Swapping side chains on a nanobody against a cupin protein

The starting design is a nanobody (VHH) modelled against a Cupin 2 domain-containing protein from Alteromonadales.

Target sequence: MKVNNLFNPLPTLGDDEHFQTLLKNENVHIERIVSLGHSTADGQWYDQVQDEWVVLLTGAATLAFAEGKTVDMKAGDHIHLPAGCKHKVASTTEKEHSVWLAVHFPPST

Starting nanobody: QVQLQESGGGLVQPGGSLRLSCAASGSVSSIVRMGWYRQPPGKQREWVATIWNDGDTYYADSVKGRFAISRDNAKNTVYLQMNDLKPEDTAVYYCNARYGGLESWGQGTQVTVSS

The predicted pose of the binder on its target:
């Protein structure tokens, strides 16, 4: 087995956030997401079939929801985004990398 | 942007077979996974099968051993081979792709299994 680190190496970032699958199977998808000042493009929304639990490990961000509400997140904050909850990244800080760990899993009902 | 087009649905008797196709176009190089969902009459959409860009495949328990997902990379097309079909497999089947944090859906194709 290999030990890896979410903060090293960080990817070279272009115009878009960087997504990396860390683990997947029939029950779960775990990915690292890295941003530096990125936001979701105007008019685009994440609208996902699975539930997501996501933690912001470093950096700072604001999430926006289709109903108009926003949520500010700082390092250590985490949130559950139910399947079908339209959301987007309204902003991420330009001062440091924002590193997210996202866990996708089937919706509970 | 990724666009998805399903085909291959139809009416089949129990025990029969169908093959669904999903052709992807647009920014296809960014797709990390494609899969199939289905919505039976009066029920919620449910996961059926997934194929990842590294070729790994996963199936819902209800279809294991009967359905097979595959991909033709040259055509950017994913297939769902459905064998030993049962009346409970009746549903609208939707193709889904994930790319760059976003998801796209096809329009759906009807599969009806009845005597």

Residues are numbered sequentially along each chain, not by an antibody scheme. All structures and binding effects here are computed estimates, and none has been tested by experiment.

The nanobody sits across two patches. At one, its CDR2 residues Trp52, Asp54, Asp56 and Tyr58, with framework Trp47, meet target Lys24, Asn25, Glu26 and His29. At the other, its CDR3 residues Arg98, Leu102 and Glu103 reach target Glu31, Tyr46 and Gln48, while framework Tyr37 and Trp105 rest against target Val49. Each candidate makes one swap in the best nanobody so far, the incumbent, and is compared with it.

Problem 1. What does p.Gly101Phe, in CDR3, do to the starting design?

Solution. It is predicted to be very harmful. Gly101 only grazes target Phe19, Tyr46 and Gln48, and with phenylalanine the nanobody cannot be placed reliably. The ring may lack room, or the loop may need glycine's flexible backbone. The starting design remains the incumbent.

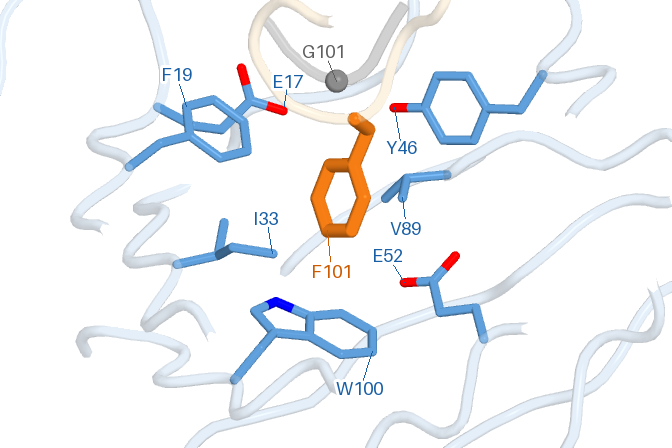
The p.Gly101Phe swap, with the old side chain in gray, the new one in orange and target residues, including Phe19, Tyr46 and Glu52, in blue. Each close-up shows one of several predicted models, with close polar atoms joined by dashes; the description keeps to bonds found in a majority of the models.

Problem 2. How does an aromatic ring fare at the next CDR3 position, in p.Leu102Phe?

Solution. Predicted affinity rises. Leucine lies against target Tyr46 alone, whereas phenylalanine also reaches Thr40, Gln44 and Trp45. The broad, flat ring probably covers this target loop more fully than a branched side chain can. This candidate becomes the incumbent.

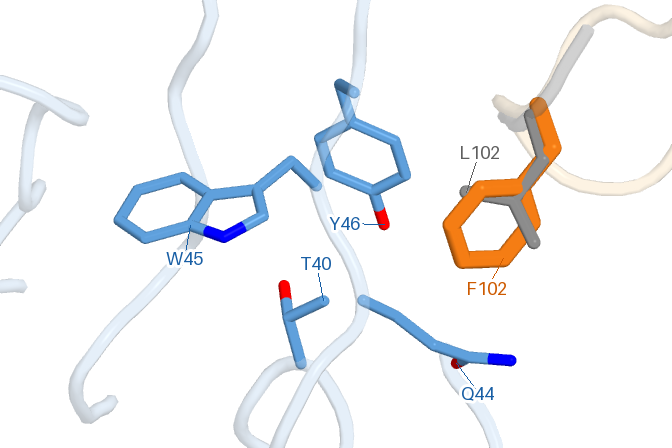
The p.Leu102Phe swap beside target Thr40, Gln44, Trp45 and Tyr46.

Problem 3. What follows from p.Trp52Phe, which exchanges aromatic residues in CDR2?

Solution. The candidate is predicted to bind more weakly and is set aside. Both rings rest on target Lys24 and His29, so the partners alone do not explain the drop. Tryptophan's larger surface may cover these strand residues better.

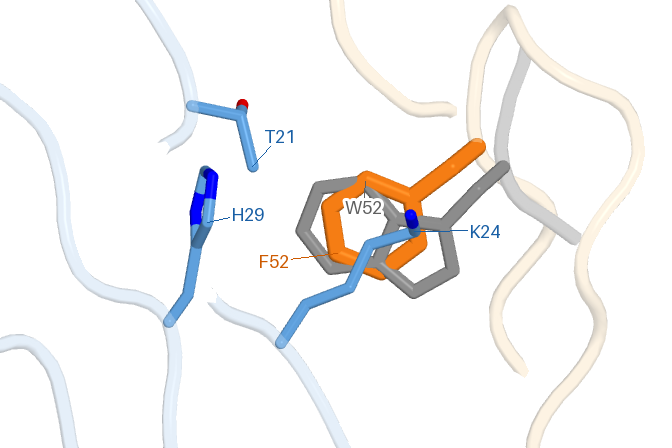
The p.Trp52Phe swap with target Thr21, Lys24 and His29.

Problem 4. How does p.Asp56Trp, trading an acid for a large ring in CDR2, turn out?

Solution. Predicted affinity falls steeply. Asp56 lies against target Lys24 and forms a salt bridge with it, while the tryptophan candidate has no dependable modelled arrangement. Lost charge pairing, added bulk or both could be responsible. Aspartate stays.

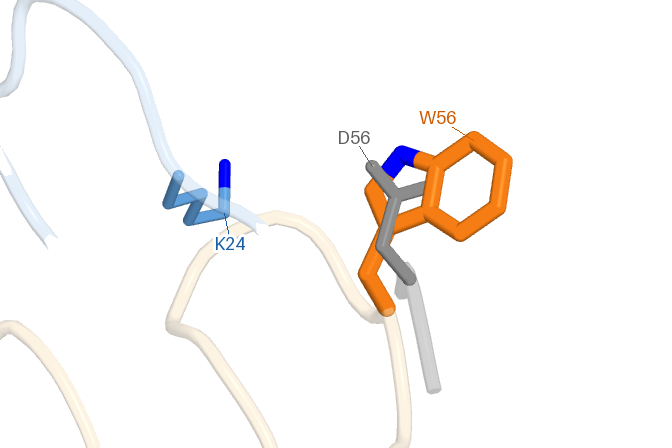
The p.Asp56Trp swap next to target Lys24.

Problem 5. What is the effect of removing a CDR2 hydroxyl with p.Tyr58Phe?

Solution. The swap is predicted to be harmless, but brings no clear gain. Either ring lies along target Lys24, Asn25 and Glu26, which suggests that the hydroxyl adds little in this design. The incumbent keeps tyrosine.

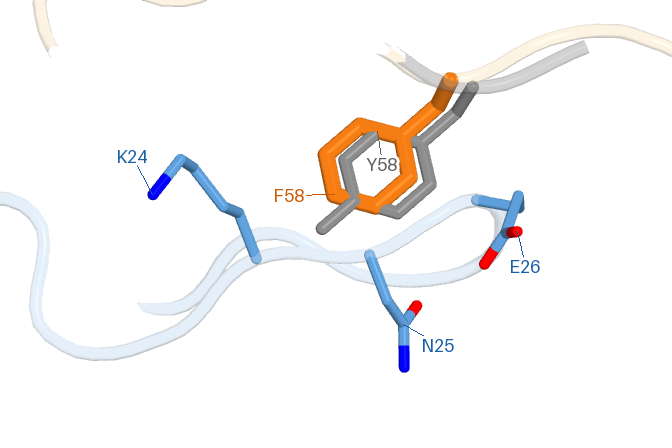
The p.Tyr58Phe swap alongside target Lys24, Asn25 and Glu26.

Problem 6. In CDR1, p.Val32Ile adds one carbon. What happens?

Solution. The candidate is predicted to bind more tightly. Valine brushes target Thr21, and isoleucine brushes both Thr21 and His29. Elsewhere, nanobody Glu103 gains contact with target Val49. The longer side chain may fill a little space at the rim or adjust how the nanobody sits. Ile32 is carried forward with Phe102.

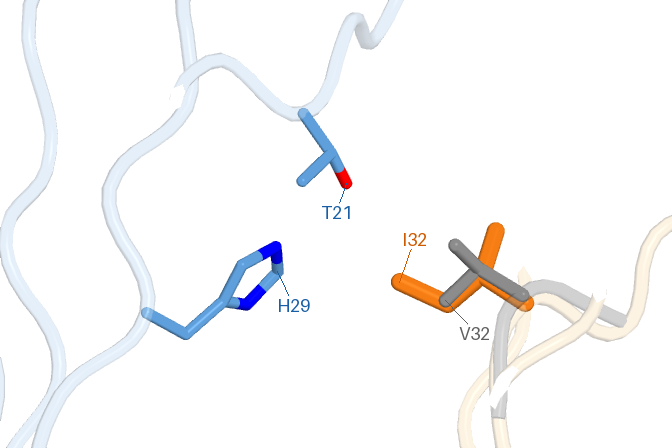
The p.Val32Ile swap near target Thr21 and His29.

Problem 7. With Ile32 now in the nanobody, how does p.Trp52Phe fare?

Solution. It is predicted to be severely damaging. Phenylalanine again keeps tryptophan's partners, target Lys24 and His29, yet the penalty is larger than before. The contacts do not show why, and the incumbent keeps Trp52.

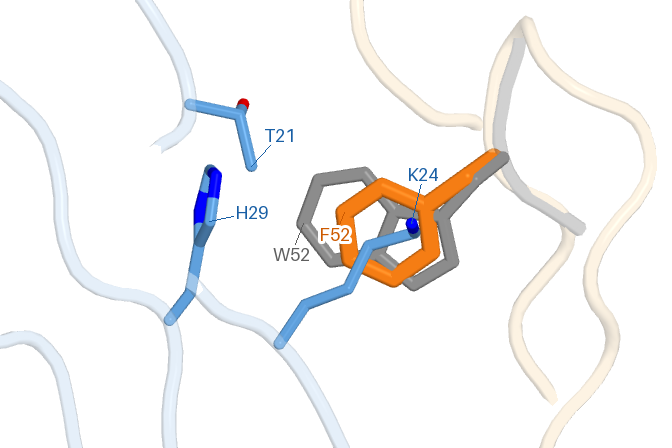
The p.Trp52Phe swap in the Ile32 nanobody, with target Thr21, Lys24 and His29.

Problem 8. What comes of p.Asn53Asp, which turns a CDR2 amide into an acid?

Solution. The swap is predicted to be helpful. Neither residue makes lasting contact with the target, so no direct interaction accounts for the gain. An effect on loop shape, or a more negative CDR2 facing target Lys24, is possible. Asp53 joins Ile32 and Phe102 in the incumbent.

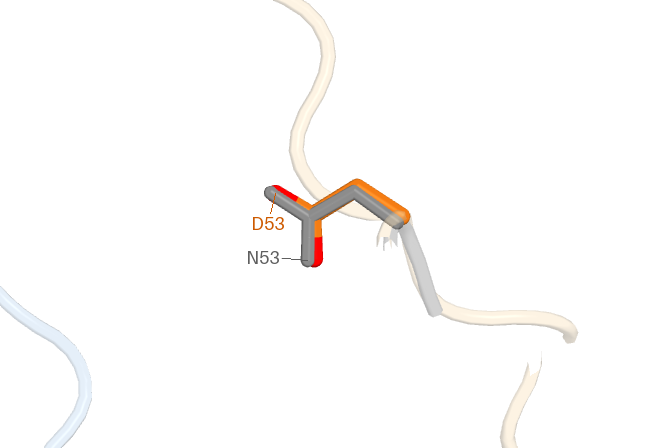
The p.Asn53Asp swap, with no target residue near enough to be drawn.

Problem 9. How does the incumbent respond to p.Arg98Asn in CDR3?

Solution. The candidate is expected to be a much weaker binder and is dropped. Arg98 forms a salt bridge with target Glu31 and a hydrogen bond to Gln48, whereas asparagine holds no consistent contact. It presumably lacks both the reach and the positive charge that this site suits.

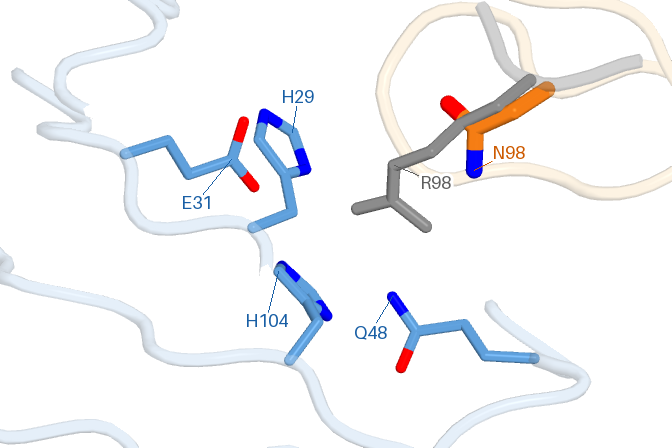
The p.Arg98Asn swap among target His29, Glu31, Gln48 and His104.

Problem 10. What does the same exchange do in CDR1, as p.Arg33Asn?

Solution. Predicted affinity falls sharply. Arg33 only skims target Val49, and asparagine loses even that. Three CDR3 residues also change: Arg98 loses its hydrogen bond to target Gln48, Phe102 leaves target Trp45, and Glu103 leaves target Val49. Arg33 may therefore help position CDR3, and it is retained.

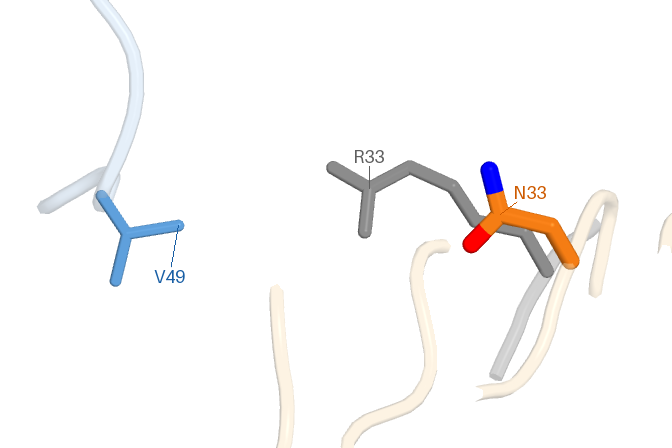
The p.Arg33Asn swap near target Val49.

Problem 11. How does a ring bearing a hydroxyl perform in CDR2, in p.Trp52Tyr?

Solution. The candidate is predicted to bind far more weakly. Tyrosine, like tryptophan, meets target Lys24 and His29, and nanobody Lys64 even gains a salt bridge to target Glu26. These contacts leave the loss unexplained, though a smaller ring may again fit less well. The incumbent stands.

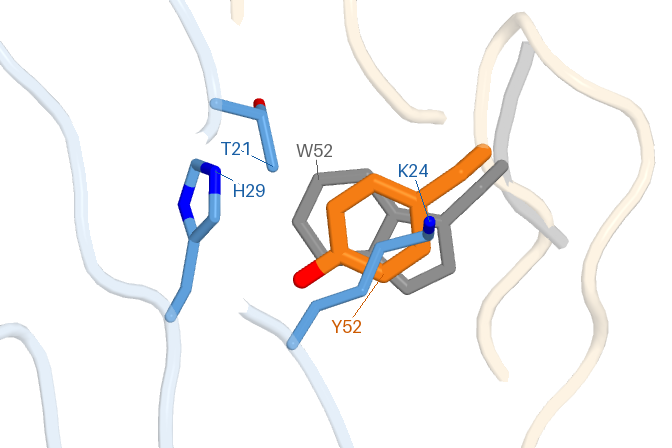
The p.Trp52Tyr swap with target Thr21, Lys24 and His29.

Problem 12. What happens when p.Gly100Arg puts a long, charged side chain into CDR3?

Solution. It is predicted to be tolerated, with affinity about unchanged. Glycine lightly touches target Phe19 and Tyr46, and arginine adds only a glancing contact with Asp16. There seems to be room here, but no firm salt bridge forms. The swap is not adopted.

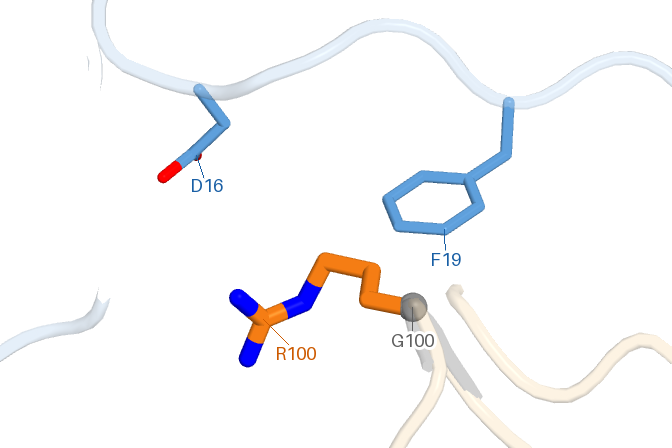
The p.Gly100Arg swap near target Asp16 and Phe19.

Problem 13. What results from p.Trp52Gln, which replaces a CDR2 ring with a polar amide?

Solution. The swap is predicted to be highly damaging. Tryptophan lies against target Lys24 and His29, but with glutamine no trustworthy binding geometry emerges. A flexible amide probably cannot replace the broad face that an indole offers to a lysine chain and a histidine ring. Trp52 remains.

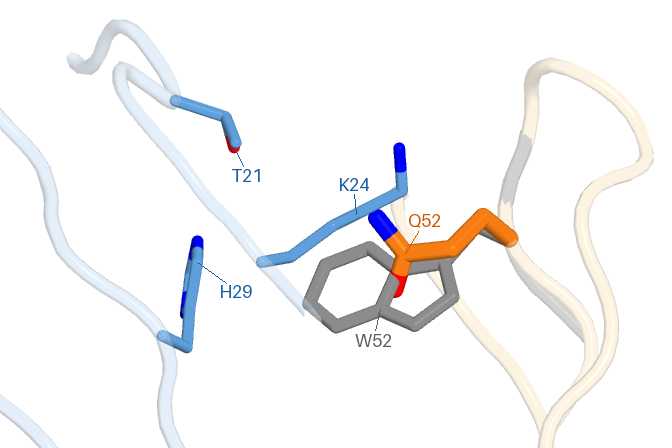
The p.Trp52Gln candidate laid onto the incumbent's pose, with target Thr21, Lys24 and His29.

Problem 14. How does reversing a CDR3 charge with p.Glu103Arg affect the design?

Solution. Predicted affinity falls a long way. In the incumbent, Glu103 sits against target Gln48 and Val49 and hydrogen-bonds to the Val49 backbone. The arginine candidate's placement is uncertain. A carboxylate can accept a hydrogen bond from a backbone amide and arginine's side chain cannot, which may explain the loss, along with the extra length. Glutamate is kept.

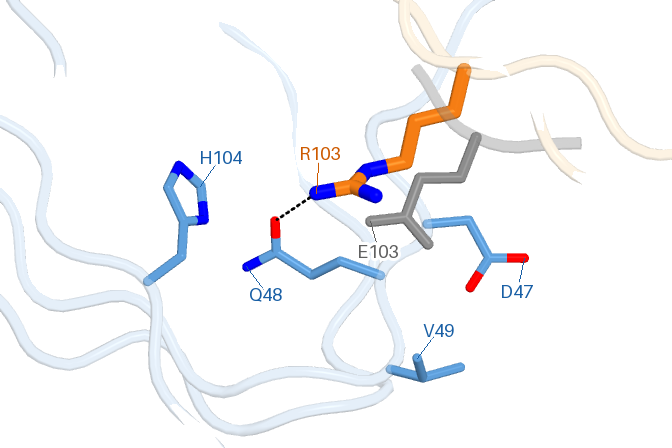
The p.Glu103Arg swap beside target Asp47, Gln48, Val49 and His104.

Problem 15. What does an aromatic residue do in CDR1, in p.Arg33Tyr?

Solution. The candidate is expected to be a weaker binder and is not kept. A light touch on target Val49 gives way to one on His29. Nanobody Arg98 loses its hydrogen bond to target Gln48, and Glu103 loses both its contact with that residue and its bond to the target Val49 backbone. As with asparagine, the cost seems to arise through CDR3.

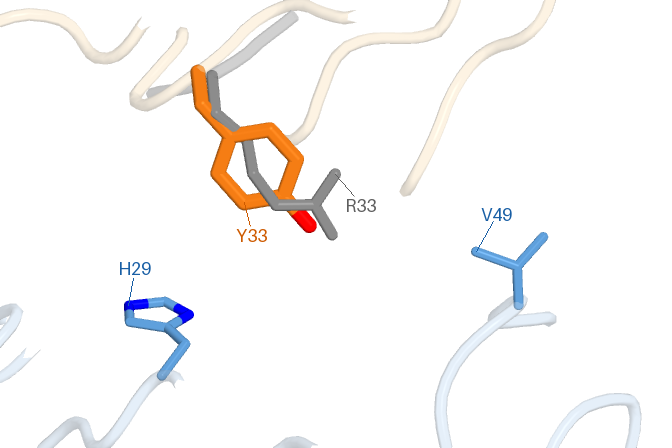
The p.Arg33Tyr swap with target His29 and Val49.

Problem 16. How does p.Tyr58Asn, in CDR2, compare with the incumbent?

Solution. It is predicted to bind much more weakly. In this incumbent, Tyr58 hydrogen-bonds to the backbone of target Lys24 and rests on Asn25 and Glu26. Asparagine keeps the latter contacts but loses the bond. Since phenylalanine, which cannot form that bond either, is tolerated in an earlier incumbent, losing the ring may matter more. Tyrosine stays.

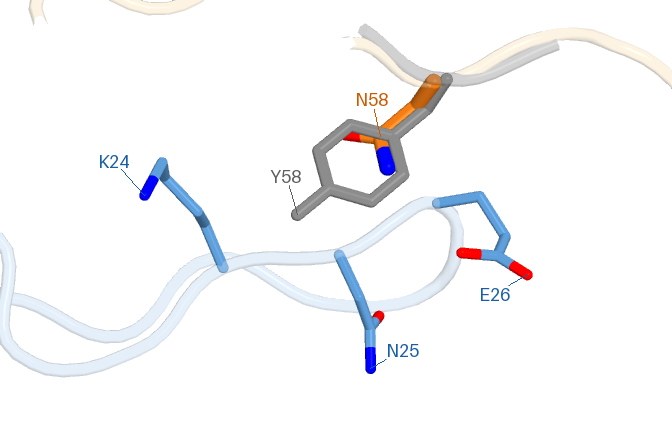
The p.Tyr58Asn swap alongside target Lys24, Asn25 and Glu26.

Problem 17. What is the effect of a small acid in CDR3, through p.Gly101Asp?

Solution. It is predicted to be strongly harmful. Aspartate presses on target Phe19 and Tyr46, which glycine only grazes, but brings its negative charge close to target Glu31 and Glu52. Nanobody Arg98 also loses its hydrogen bond to target Gln48. Repulsion probably contributes, although the result with uncharged phenylalanine suggests that space or backbone shape matters too. Glycine is retained.

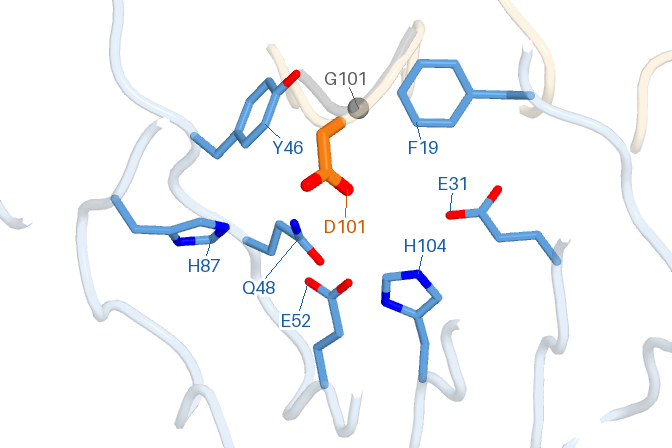
The p.Gly101Asp swap among target residues including Phe19, Glu31, Tyr46, Gln48 and Glu52.

Problem 18. In CDR2, p.Tyr58Ser offers a hydroxyl on a short side chain. How does it do?

Solution. The candidate is expected to be a far weaker binder and is discarded. Tyrosine spans target Lys24, Asn25 and Glu26, while the serine version yields no convincing complex. A hydroxyl apparently cannot stand in for the ring's surface and reach.

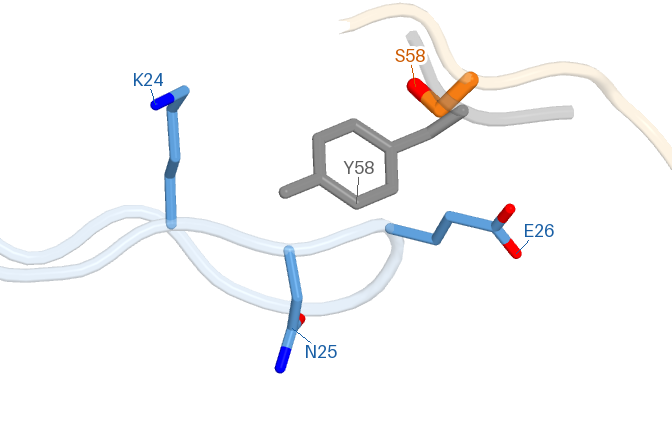
The p.Tyr58Ser swap with target Lys24, Asn25 and Glu26.

Problem 19. With Ile32 and Asp53 in the nanobody, what does restoring the original CDR3 leucine through p.Phe102Leu do?

Solution. Predicted affinity falls. Leucine keeps target Tyr46 but gives up Thr40, Gln44 and Trp45. This mirrors the forward swap and supports the idea that the ring's wider coverage is what helps. Phe102 stays.

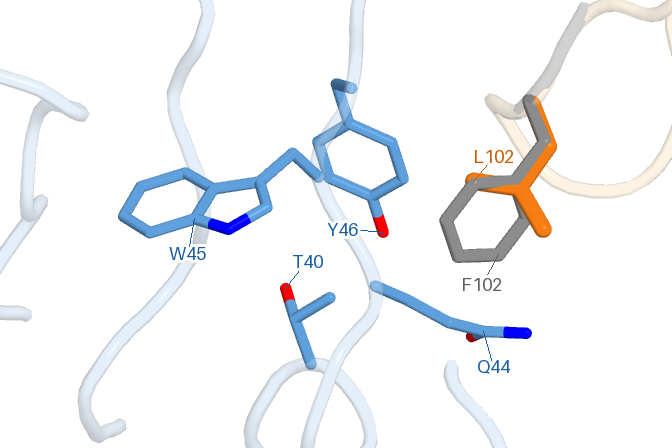
The p.Phe102Leu swap beside target Thr40, Gln44, Trp45 and Tyr46.

The best design overall carries p.Val32Ile, p.Asn53Asp and p.Leu102Phe. It is predicted to bind far more tightly than the starting nanobody, and its interface is modelled with confidence.

Final nanobody: QVQLQESGGGLVQPGGSLRLSCAASGSVSSIIRMGWYRQPPGKQREWVATIWDDGDTYYADSVKGRFAISRDNAKNTVYLQMNDLKPEDTAVYYCNARYGGFESWGQGTQVTVSS

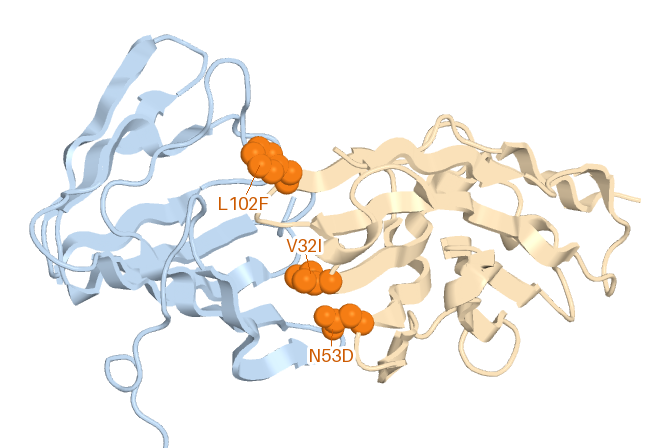
The whole final complex, with the target in pale blue, the nanobody in pale orange and the side chains that differ from the start as orange spheres.

Around target Lys24, the predictions favor a CDR2 that combines aromatic surface with negative charge. Nanobody position 52 does best with tryptophan, ahead of phenylalanine, tyrosine and glutamine, and position 58 appears to need a ring, either tyrosine or phenylalanine. Asp54 and Asp56 pair with the target lysine, though only Asp56 is probed by a swap. Framework Tyr37, Trp47 and Trp105 also line the interface and are never varied.

In CDR3, the predictions favor Arg98 for target Glu31 and Gln48, Phe102 for the target loop from Thr40 to Tyr46, and Glu103 for the backbone of target Val49. Glycine is preferred at nanobody position 101, whereas position 100 accepts arginine without benefit. Nanobody residues with little or no direct contact count as well: Ile32 and Asp53 are predicted to be advantageous, and Arg33 seems to support the CDR3 contacts. The changes the predictions weigh against are shrinking the ring at 52, removing the ring at 58, giving up the charged side chains at 33, 56, 98 or 103, and placing bulk or an acid at 101.